Engineer: The target is FliJ, a flagellar protein from Lactobacillales, and the site lies along its helices. The binder is an antibody Fv, numbered sequentially along each chain.

Target sequence: MDEMRQRKENLSSEMKQIKIEAKENAVRKDEFLEFSKQSQLFLEEMTVYLKKSRDSKRVENLMEEQKQLNQIVKKQLTDIENELEFKRKKLLLEKEEFDRLHHKKEDLNEH

Starting design: VH: QVQLQQSGDDLVKPGASVKLSCKASGYTFTSHYMDWIKQRPGQGLEWIGRIYPQYGDAYYNEIFKGKATLTVDISSSTAYIQLSSLSSEDSAVYFCARVIRKSSGLDYWGQGTSVTVSS VL: DIQMTQSPASLSASVGETVTITCRTSGDVKDNLAWYQQKQGKSPQLLVYNADDLADGVPSRFSGSGSVTQYTLKISSLQPEDFGNYYCQHGSRNSLTFGGGTKVEIK

The two are predicted to dock like this:
């Protein structure tokens, strides 16, 4: 009885923790995407301002490098998102199996 | 305390444009998305779009692209929606609402602005 | 695109009854689901977000539950001030969808 209650509490606690982590990662991803868009717009404005400058090609290279780094960071945040989603689905399956076994036990103990 | 104060109701002619405002107070205006929602009389809620005030980035429901334009004025903590080429289908109450930072939920709503397009 | 089906479209209940409203989604919305109450002539008010988190100031007789594609709002011991319209809502970073609504009337 205490062992069954403890497992149920552990599953519930792990589910809650995964939800917290997923929401925190979603906020990080959202903030990065907004920052990334603003950074690219700033660099685009700089290329116009520096068009007559010999540094124009250097700013264009920085824009390309930033695009590549942004894709890497976005992929890392998406990979974390996918890892948390996999973990969530695994816990949901464990909860469904736990509930099924508990229901089957109740059916066998009828009357 | 968070408050969203919307502009007064409007009666407009078909084909005109209208610009509605939503003044925010009681929180950091630049740190939350602001959403706009349409509700026609006797109908449900329809999402128009959202804007991120810090950068002015806006996202729209596809059916409102070309109809609605979302903007902000950070210095006055005010969000705006402009509705163009008004027709009778645009007669509705328009709400602004703040998005929770860690959710897609809308935790504070303005009082709504009624727009009536007379034929 | 996630489609949402809210049921029932309307219900009648007496003060003190327990009622449930269901929101079904066409795909897994990962508990990104909220519930709103809207009284006649007023703005919607958030009740529940993230499927089961009660918003500040909302009475504990309101509760949300569900996962994956089926979510439920439960109102225990219905009060006179609980009559009105209820909406579920799913959203992501750059999109948001409301359910069709449920009108809760006094019997």
């Amino acid at each position: 009885m205490d062992e069954m209650r403890q497992r149920k509490e552990n599953l519930s606690s792990e589910m809650k923790q995964i939800k917290i982590e997923a929401k925190e990662n979603a906020v990080r991803k959202d903030e990065f995407l907004e920052f990334s868009k603003q950074s690219q717009l700033f660099l685009e404005e700089m290329t116009v301002y520096l068009k007559k400058s010999r540094d124009s090609k250097r700013v264009e290279n920085l824009m390309e490098e930033q695009k590549q780094l942004n894709q890497i960071v976005k992929k890392q945040l998406t990979d974390i998102e996918n890892e948390l989603e996999f973990k969530r689905k695994k816990l949901l399956l464990e909860k469904e199996e736990f509930d099924r076994l508990h229901h089957k036990k109740e059916d066998l103990n009828e009357h | 305390q968070v408050q969203l104060q919307q502009s007064g109701d409007d009666l407009v002619k078909p084909g005109a444009s209208v610009k509605l405002s939503c003044k925010a107070s009681g929180y950091t205006f630049t740190s939350h998305y602001m959403d706009w929602i349409k509700q026609r009389p006797g109908q449900g809620l329809e999402w128009i779009g959202r804007i991120y005030p810090q950068y002015g980035d806006a996202y729209y429901n596809e059916i409102f692209k070309g109809k609605a334009t979302l903007t902000v004025d950070i210095s006055s903590s005010t969000a705006y929606i402009q509705l163009s080429s008004l027709s009778s289908e645009d007669s509705a109450v328009y709400f602004c609402a703040r998005v929770i930072r860690k959710s897609s939920g809308l935790d504070y709503w303005g009082q709504g602005t009624s727009v009536t397009v007379s034929s | 695109d996630i489609q949402m089906t809210q049921s029932p479209a309307s219900l009648s209940a007496s003060v003190g009854e327990t009622v449930t409203i269901t929101c079904r989604t066409s795909g897994d919305v990962k508990d990104n689901l909220a519930w709103y109450q809207q009284k006649q002539g007023k703005s919607p008010q958030l009740l529940v977000y993230n499927a089961d988190d009660l918003a500040d100031g909302v009475p504990s007789r309101f509760s949300g539950s569900g996962s994956v594609t089926q979510y439920t709002l439960k109102i225990s011991s219905l009060q006179p001030e609980d009559f009105g319209n209820y909406y579920c809502q799913h959203g992501s970073r750059n999109s948001l969808t409301f359910g069709g609504g449920t009108k809760v009337e006094i019997k």

How do they meet?

Analyst: All structures and outcomes here are computational estimates, and none has been measured. I label binder residues heavy or light; the others belong to the target. Heavy Y33, Y52, Y55 and Y59 gather around E34, heavy R101 pairs with E31, and light R93 forms salt bridges with D30 and E34. Other light residues reach the basic K19, K23 and R88.

Engineer: What does heavy Y55R, in CDR-H2, do?

Analyst: It scores below the starting design and is dropped. The tyrosine rests against E34, F35 and Q38, while the arginine design has no reliable pose. A ring may suit this surface better than a flexible charge, even beside a glutamate.

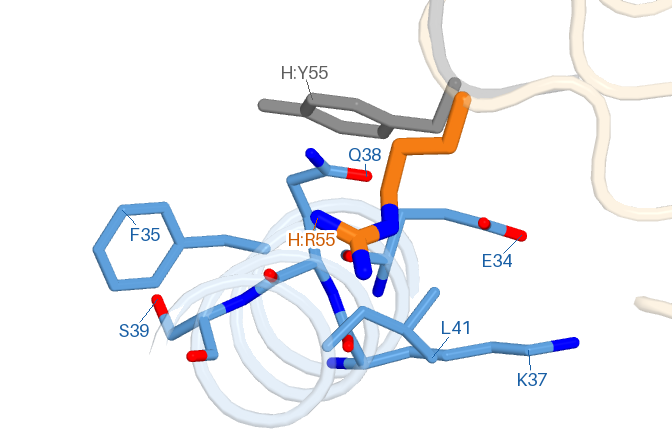
Heavy Y55R is laid onto the earlier pose near E34, F35 and Q38, with the old side chain gray, the new one orange and target residues blue. Dashes in these pictures mark polar contacts in a single prediction; the description keeps to bonds found in a majority of the models.

Engineer: And light D28P and N32S in CDR-L1, with light D52S in CDR-L2?

Analyst: Predicted affinity falls, so the starting design stays. Light D28 and D52 form salt bridges with R88 and K19 respectively, and light N32 hydrogen-bonds to K23. The new residues cannot be placed confidently. Losing those polar partners may matter, but no single replacement can be blamed.

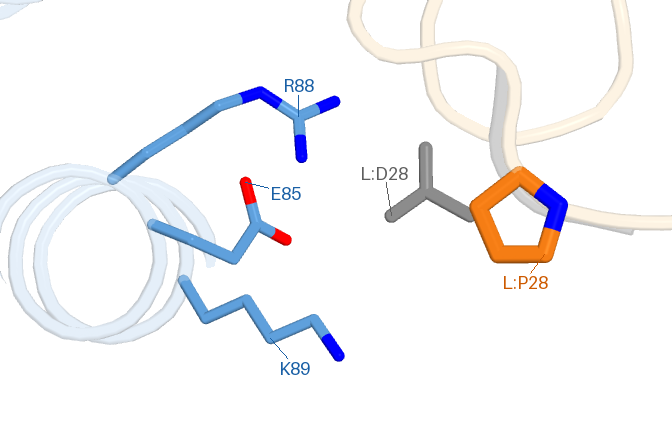
Light D28P is laid onto the earlier pose near E85, R88 and K89.

Engineer: How about heavy Y33K, in CDR-H1?

Analyst: The modelled interface improves, making this the best design so far. The tyrosine's hydrogen bonds to D30 and E34 give way to a salt bridge with D30, which plausibly suits this acidic patch. Heavy Y59 also gains a hydrogen bond to K37, while heavy D57 loses its packing against E34 and K37.

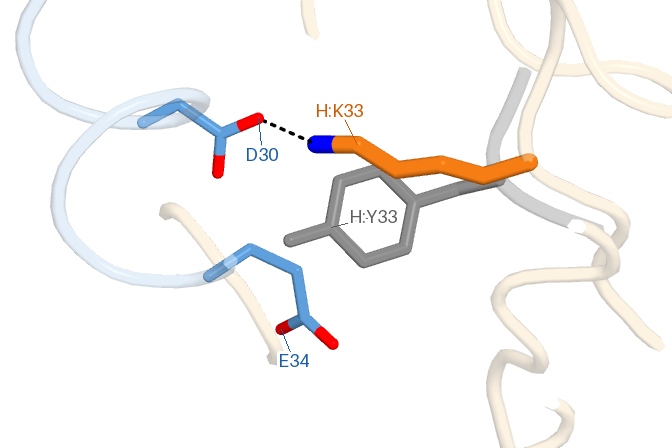
Heavy Y33K is shown with D30 and E34.

Engineer: With that lysine carried forward, what about light D52Y?

Analyst: It is a far poorer predicted binder and is discarded. Tyrosine cannot reproduce the aspartate's salt bridge with K19. Its own placement is uncertain, so either lost charge or added bulk could be responsible.

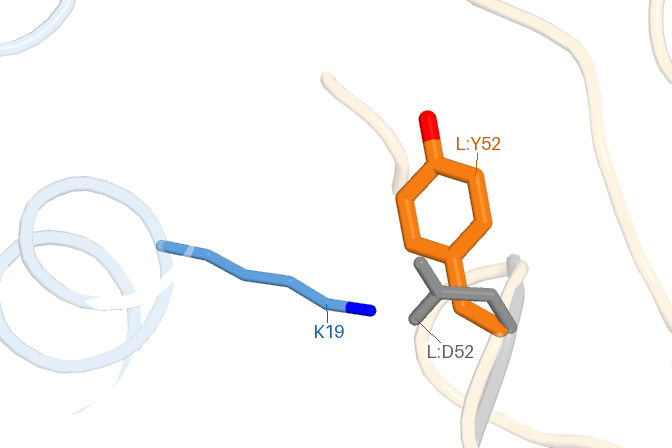
Light D52Y is overlaid on the earlier pose beside K19.

Engineer: What happens with heavy D57N, in CDR-H2?

Analyst: Predicted affinity is about the same, and the aspartate stays. Asparagine turns a close approach of like charges into a hydrogen bond with E34, and neighboring tyrosines gain packing. The aspartate's hydrogen bond to Q38 disappears, however, which may offset those gains.

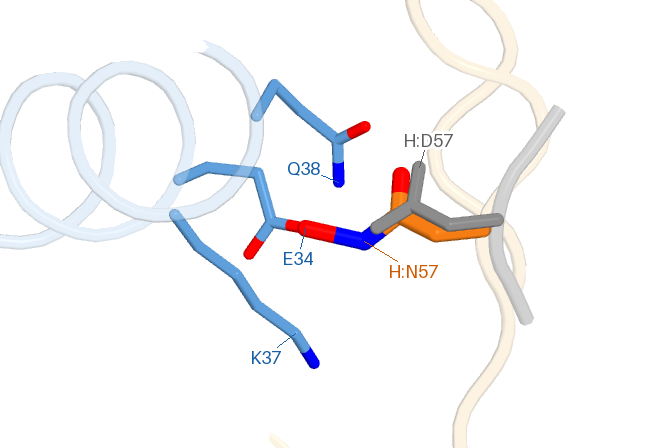
Heavy D57N is shown with E34, K37 and Q38.

Engineer: And heavy K33F?

Analyst: The modelled interface deteriorates sharply, so lysine remains. Its salt bridge with D30 is removed, and no dependable pose emerges. Phenylalanine has neither lysine's charge nor tyrosine's hydroxyl, suggesting that this position needs a polar group for the acids it faces.

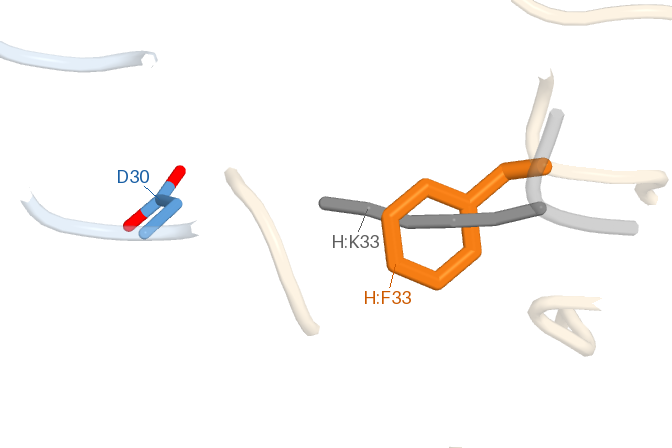
Heavy K33F is shown beside D30.

Engineer: How does heavy K102R, in CDR-H3, compare?

Analyst: It scores about level with the best design so far and is not kept. Both long, positive side chains lie against V27, so the exchange seems to add little. Elsewhere, heavy D57 loses its hydrogen bond to Q38.

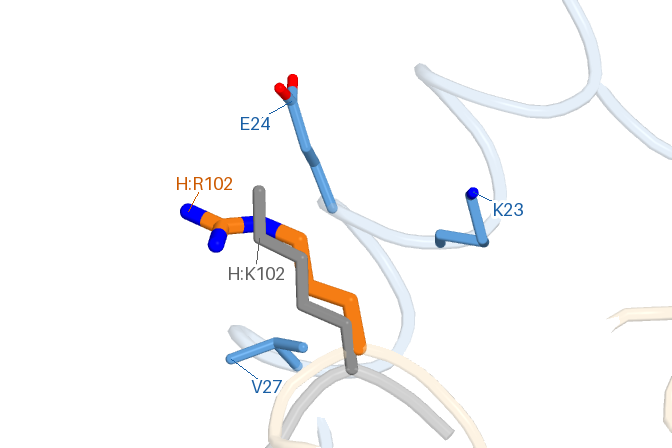
Heavy K102R is shown with K23, E24 and V27.

Engineer: What about light D31F, in CDR-L1?

Analyst: Predicted affinity rises, and it joins heavy Y33K in the best design so far. The aspartate, paired with K19 at the start, by now only grazes K23 and R88. Phenylalanine settles against M15, K19 and R88, although heavy D57 loses its bond to Q38. Lysine and arginine have hydrocarbon stems beneath their charged tips, and covering those alongside methionine may explain the gain.

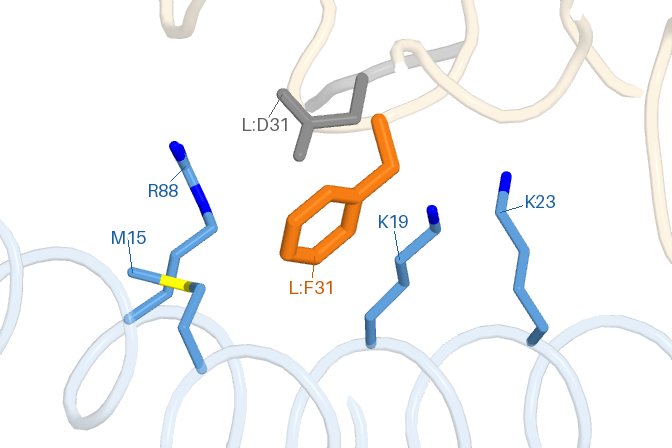
Light D31F is shown with M15, K19, K23 and R88.

Engineer: From there, what does heavy K102H do?

Analyst: Predicted binding is essentially unchanged, so lysine stays. Histidine keeps the V27 contact and adds packing and a hydrogen bond with D30. The pose shifts, bringing light F31 against E85 and L92, but heavy Y52 loses its hydrogen bond to D30 and heavy Y55 its contact with E34. The gains and losses may cancel.

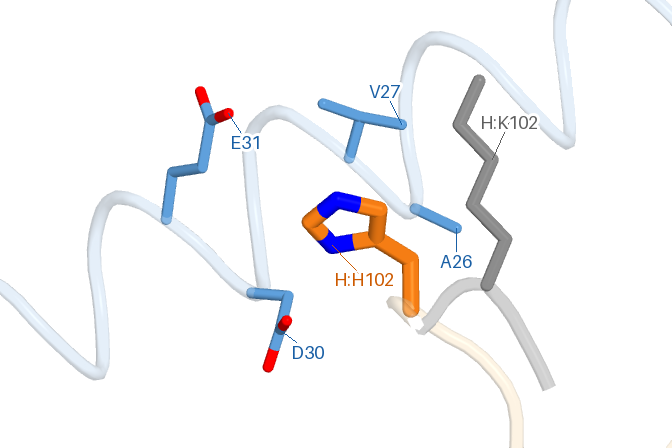
Heavy K102H is shown near V27 and D30, with the old binder laid onto the new pose.

Engineer: Suppose heavy R101K in CDR-H3 comes with light D28Y and, in CDR-L3, light R93D?

Analyst: That design scores far below the best design so far and is set aside. The original residues all form salt bridges: heavy R101 with E31, light D28 with R88, and light R93 with D30 and E34. The new arrangement is unresolved. An aspartate facing those acids could be repelled, but its effect cannot be separated from the others.

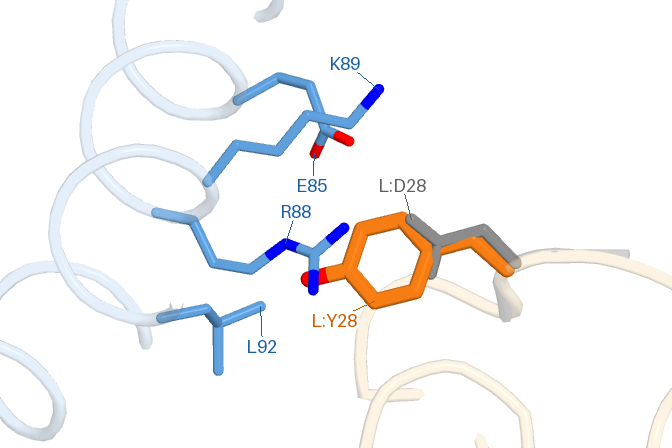
Light D28Y is overlaid on the earlier pose near E85, R88, K89 and L92.

Engineer: And light N50L, in CDR-L2?

Analyst: It is predicted to impair binding severely, so asparagine is retained. That residue lies against K19 and K23, with a backbone hydrogen bond to K19 and another hydrogen bond to K23. Leucine, which has no trustworthy pose, is similar in size but nonpolar, so the amide probably matters.

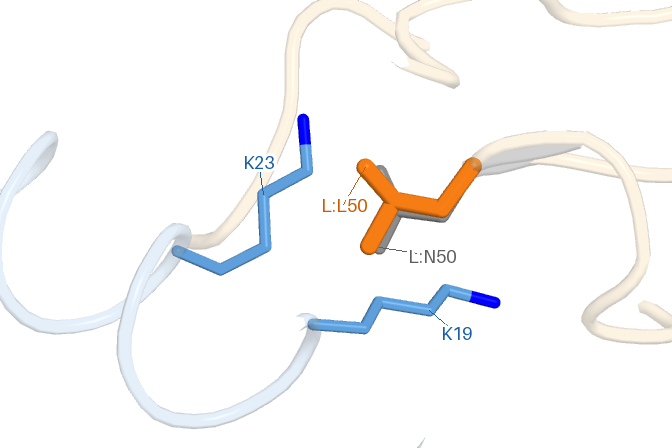
Light N50L is laid onto the earlier pose beside K19 and K23.

Engineer: How does light F31Y fare?

Analyst: Predicted affinity falls steeply, and phenylalanine stays. Tyrosine adds only a hydroxyl to the ring that meets M15, K19 and R88. That group might be hard to accommodate, but without a reliable pose the contacts do not explain so large a loss.

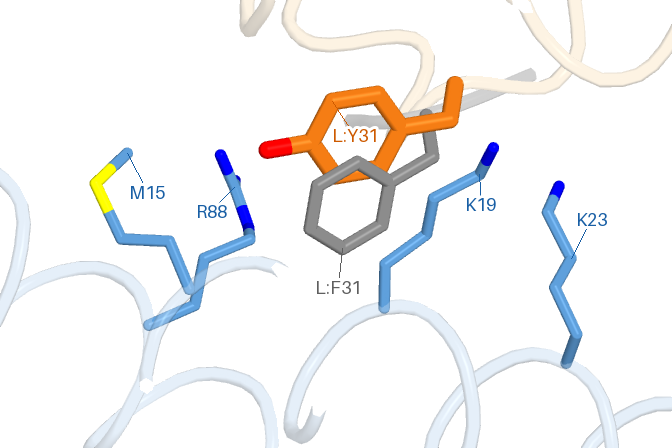
Light F31Y is shown with M15, K19, K23 and R88.

Engineer: What about light R93M?

Analyst: This is a much poorer predicted binder and is not carried forward. Arginine lies along D30 and L33 while pairing with D30 and E34. Methionine's placement is uncertain, but it offers length without charge, suggesting that packing alone is insufficient here.

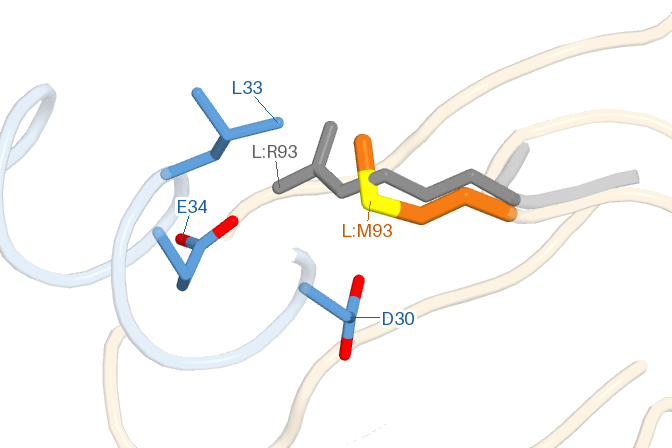
Light R93M is overlaid on the earlier pose near D30, L33 and E34.

Engineer: What comes of heavy K33Y, D57N and K102H together?

Analyst: They are predicted to improve binding, and all enter the best design so far. Heavy Y33 trades the lysine's D30 salt bridge for packing against D30 and E34 and a hydrogen bond to E34. Heavy N57 removes a negative charge beside E34, hydrogen-bonds to it and touches K37. Heavy H102 meets K23, where lysine met V27. Neighbors gain packing against V27, E34 and F35, though some polar links go, including light D28's with R88.

Separately, in earlier designs, asparagine and histidine make little difference, and tyrosine scores below lysine. The benefit therefore seems to depend on context, and no replacement earns the credit alone.

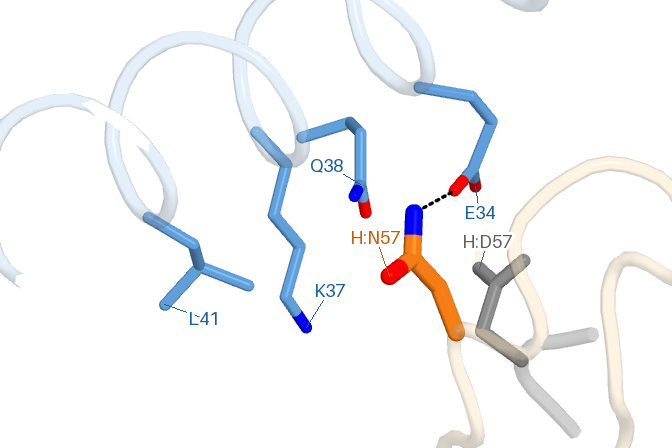
Heavy D57N is shown with E34, K37, Q38 and L41.

Engineer: And light R93F on that design?

Analyst: The modelled interface deteriorates greatly, so arginine stays. Here it rests against D30 and L33 and pairs with E34. Phenylalanine cannot be placed with confidence and, like methionine, lacks the positive charge this spot appears to need.

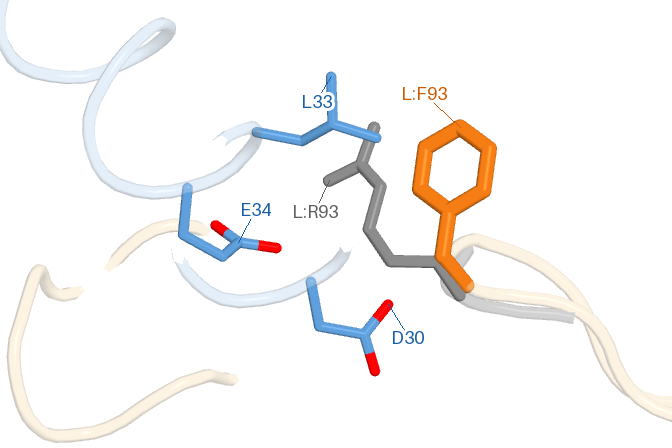
Light R93F is laid onto the earlier pose near D30, L33 and E34.

Engineer: Which design is best overall?

Analyst: The one carrying light D31F, heavy D57N and heavy K102H, with heavy Y33 restored. It scores far above the start, and its predicted interface is moderately confident.

Final design: VH: QVQLQQSGDDLVKPGASVKLSCKASGYTFTSHYMDWIKQRPGQGLEWIGRIYPQYGNAYYNEIFKGKATLTVDISSSTAYIQLSSLSSEDSAVYFCARVIRHSSGLDYWGQGTSVTVSS VL: DIQMTQSPASLSASVGETVTITCRTSGDVKFNLAWYQQKQGKSPQLLVYNADDLADGVPSRFSGSGSVTQYTLKISSLQPEDFGNYYCQHGSRNSLTFGGGTKVEIK

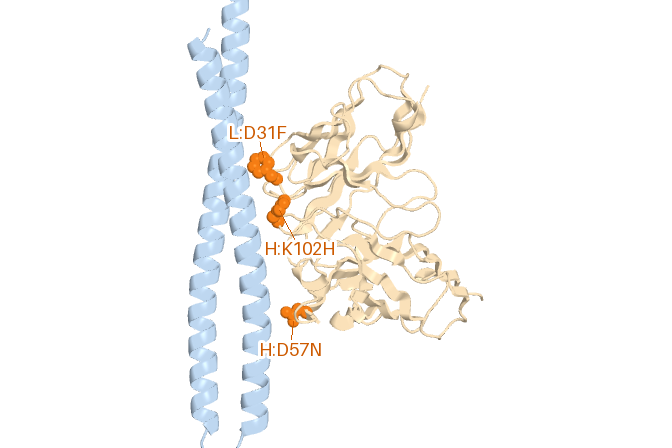
The final complex has the target pale blue, the binder pale orange and side chains that differ from the start as orange spheres.

Engineer: What does this target want from a binder?

Analyst: At the acidic D30, E31 and E34, the predictions favor positive charge and hydrogen-bond donors. Light R93 has the clearest support, while heavy R101 is never tested alone. Heavy position 33 takes tyrosine or lysine depending on context, and heavy position 55 prefers tyrosine to arginine. Heavy N57 and H102 are favored in combination with heavy Y33.

Around K19, K23 and R88, the predictions favor polar light N50, acidic light D52 and nonpolar light F31, which ends up against E85, R88, K89 and L92. They argue against removing the charge of light R93 or D52, putting purely hydrophobic side chains at heavy position 33 or light position 50, and adding a hydroxyl to light F31.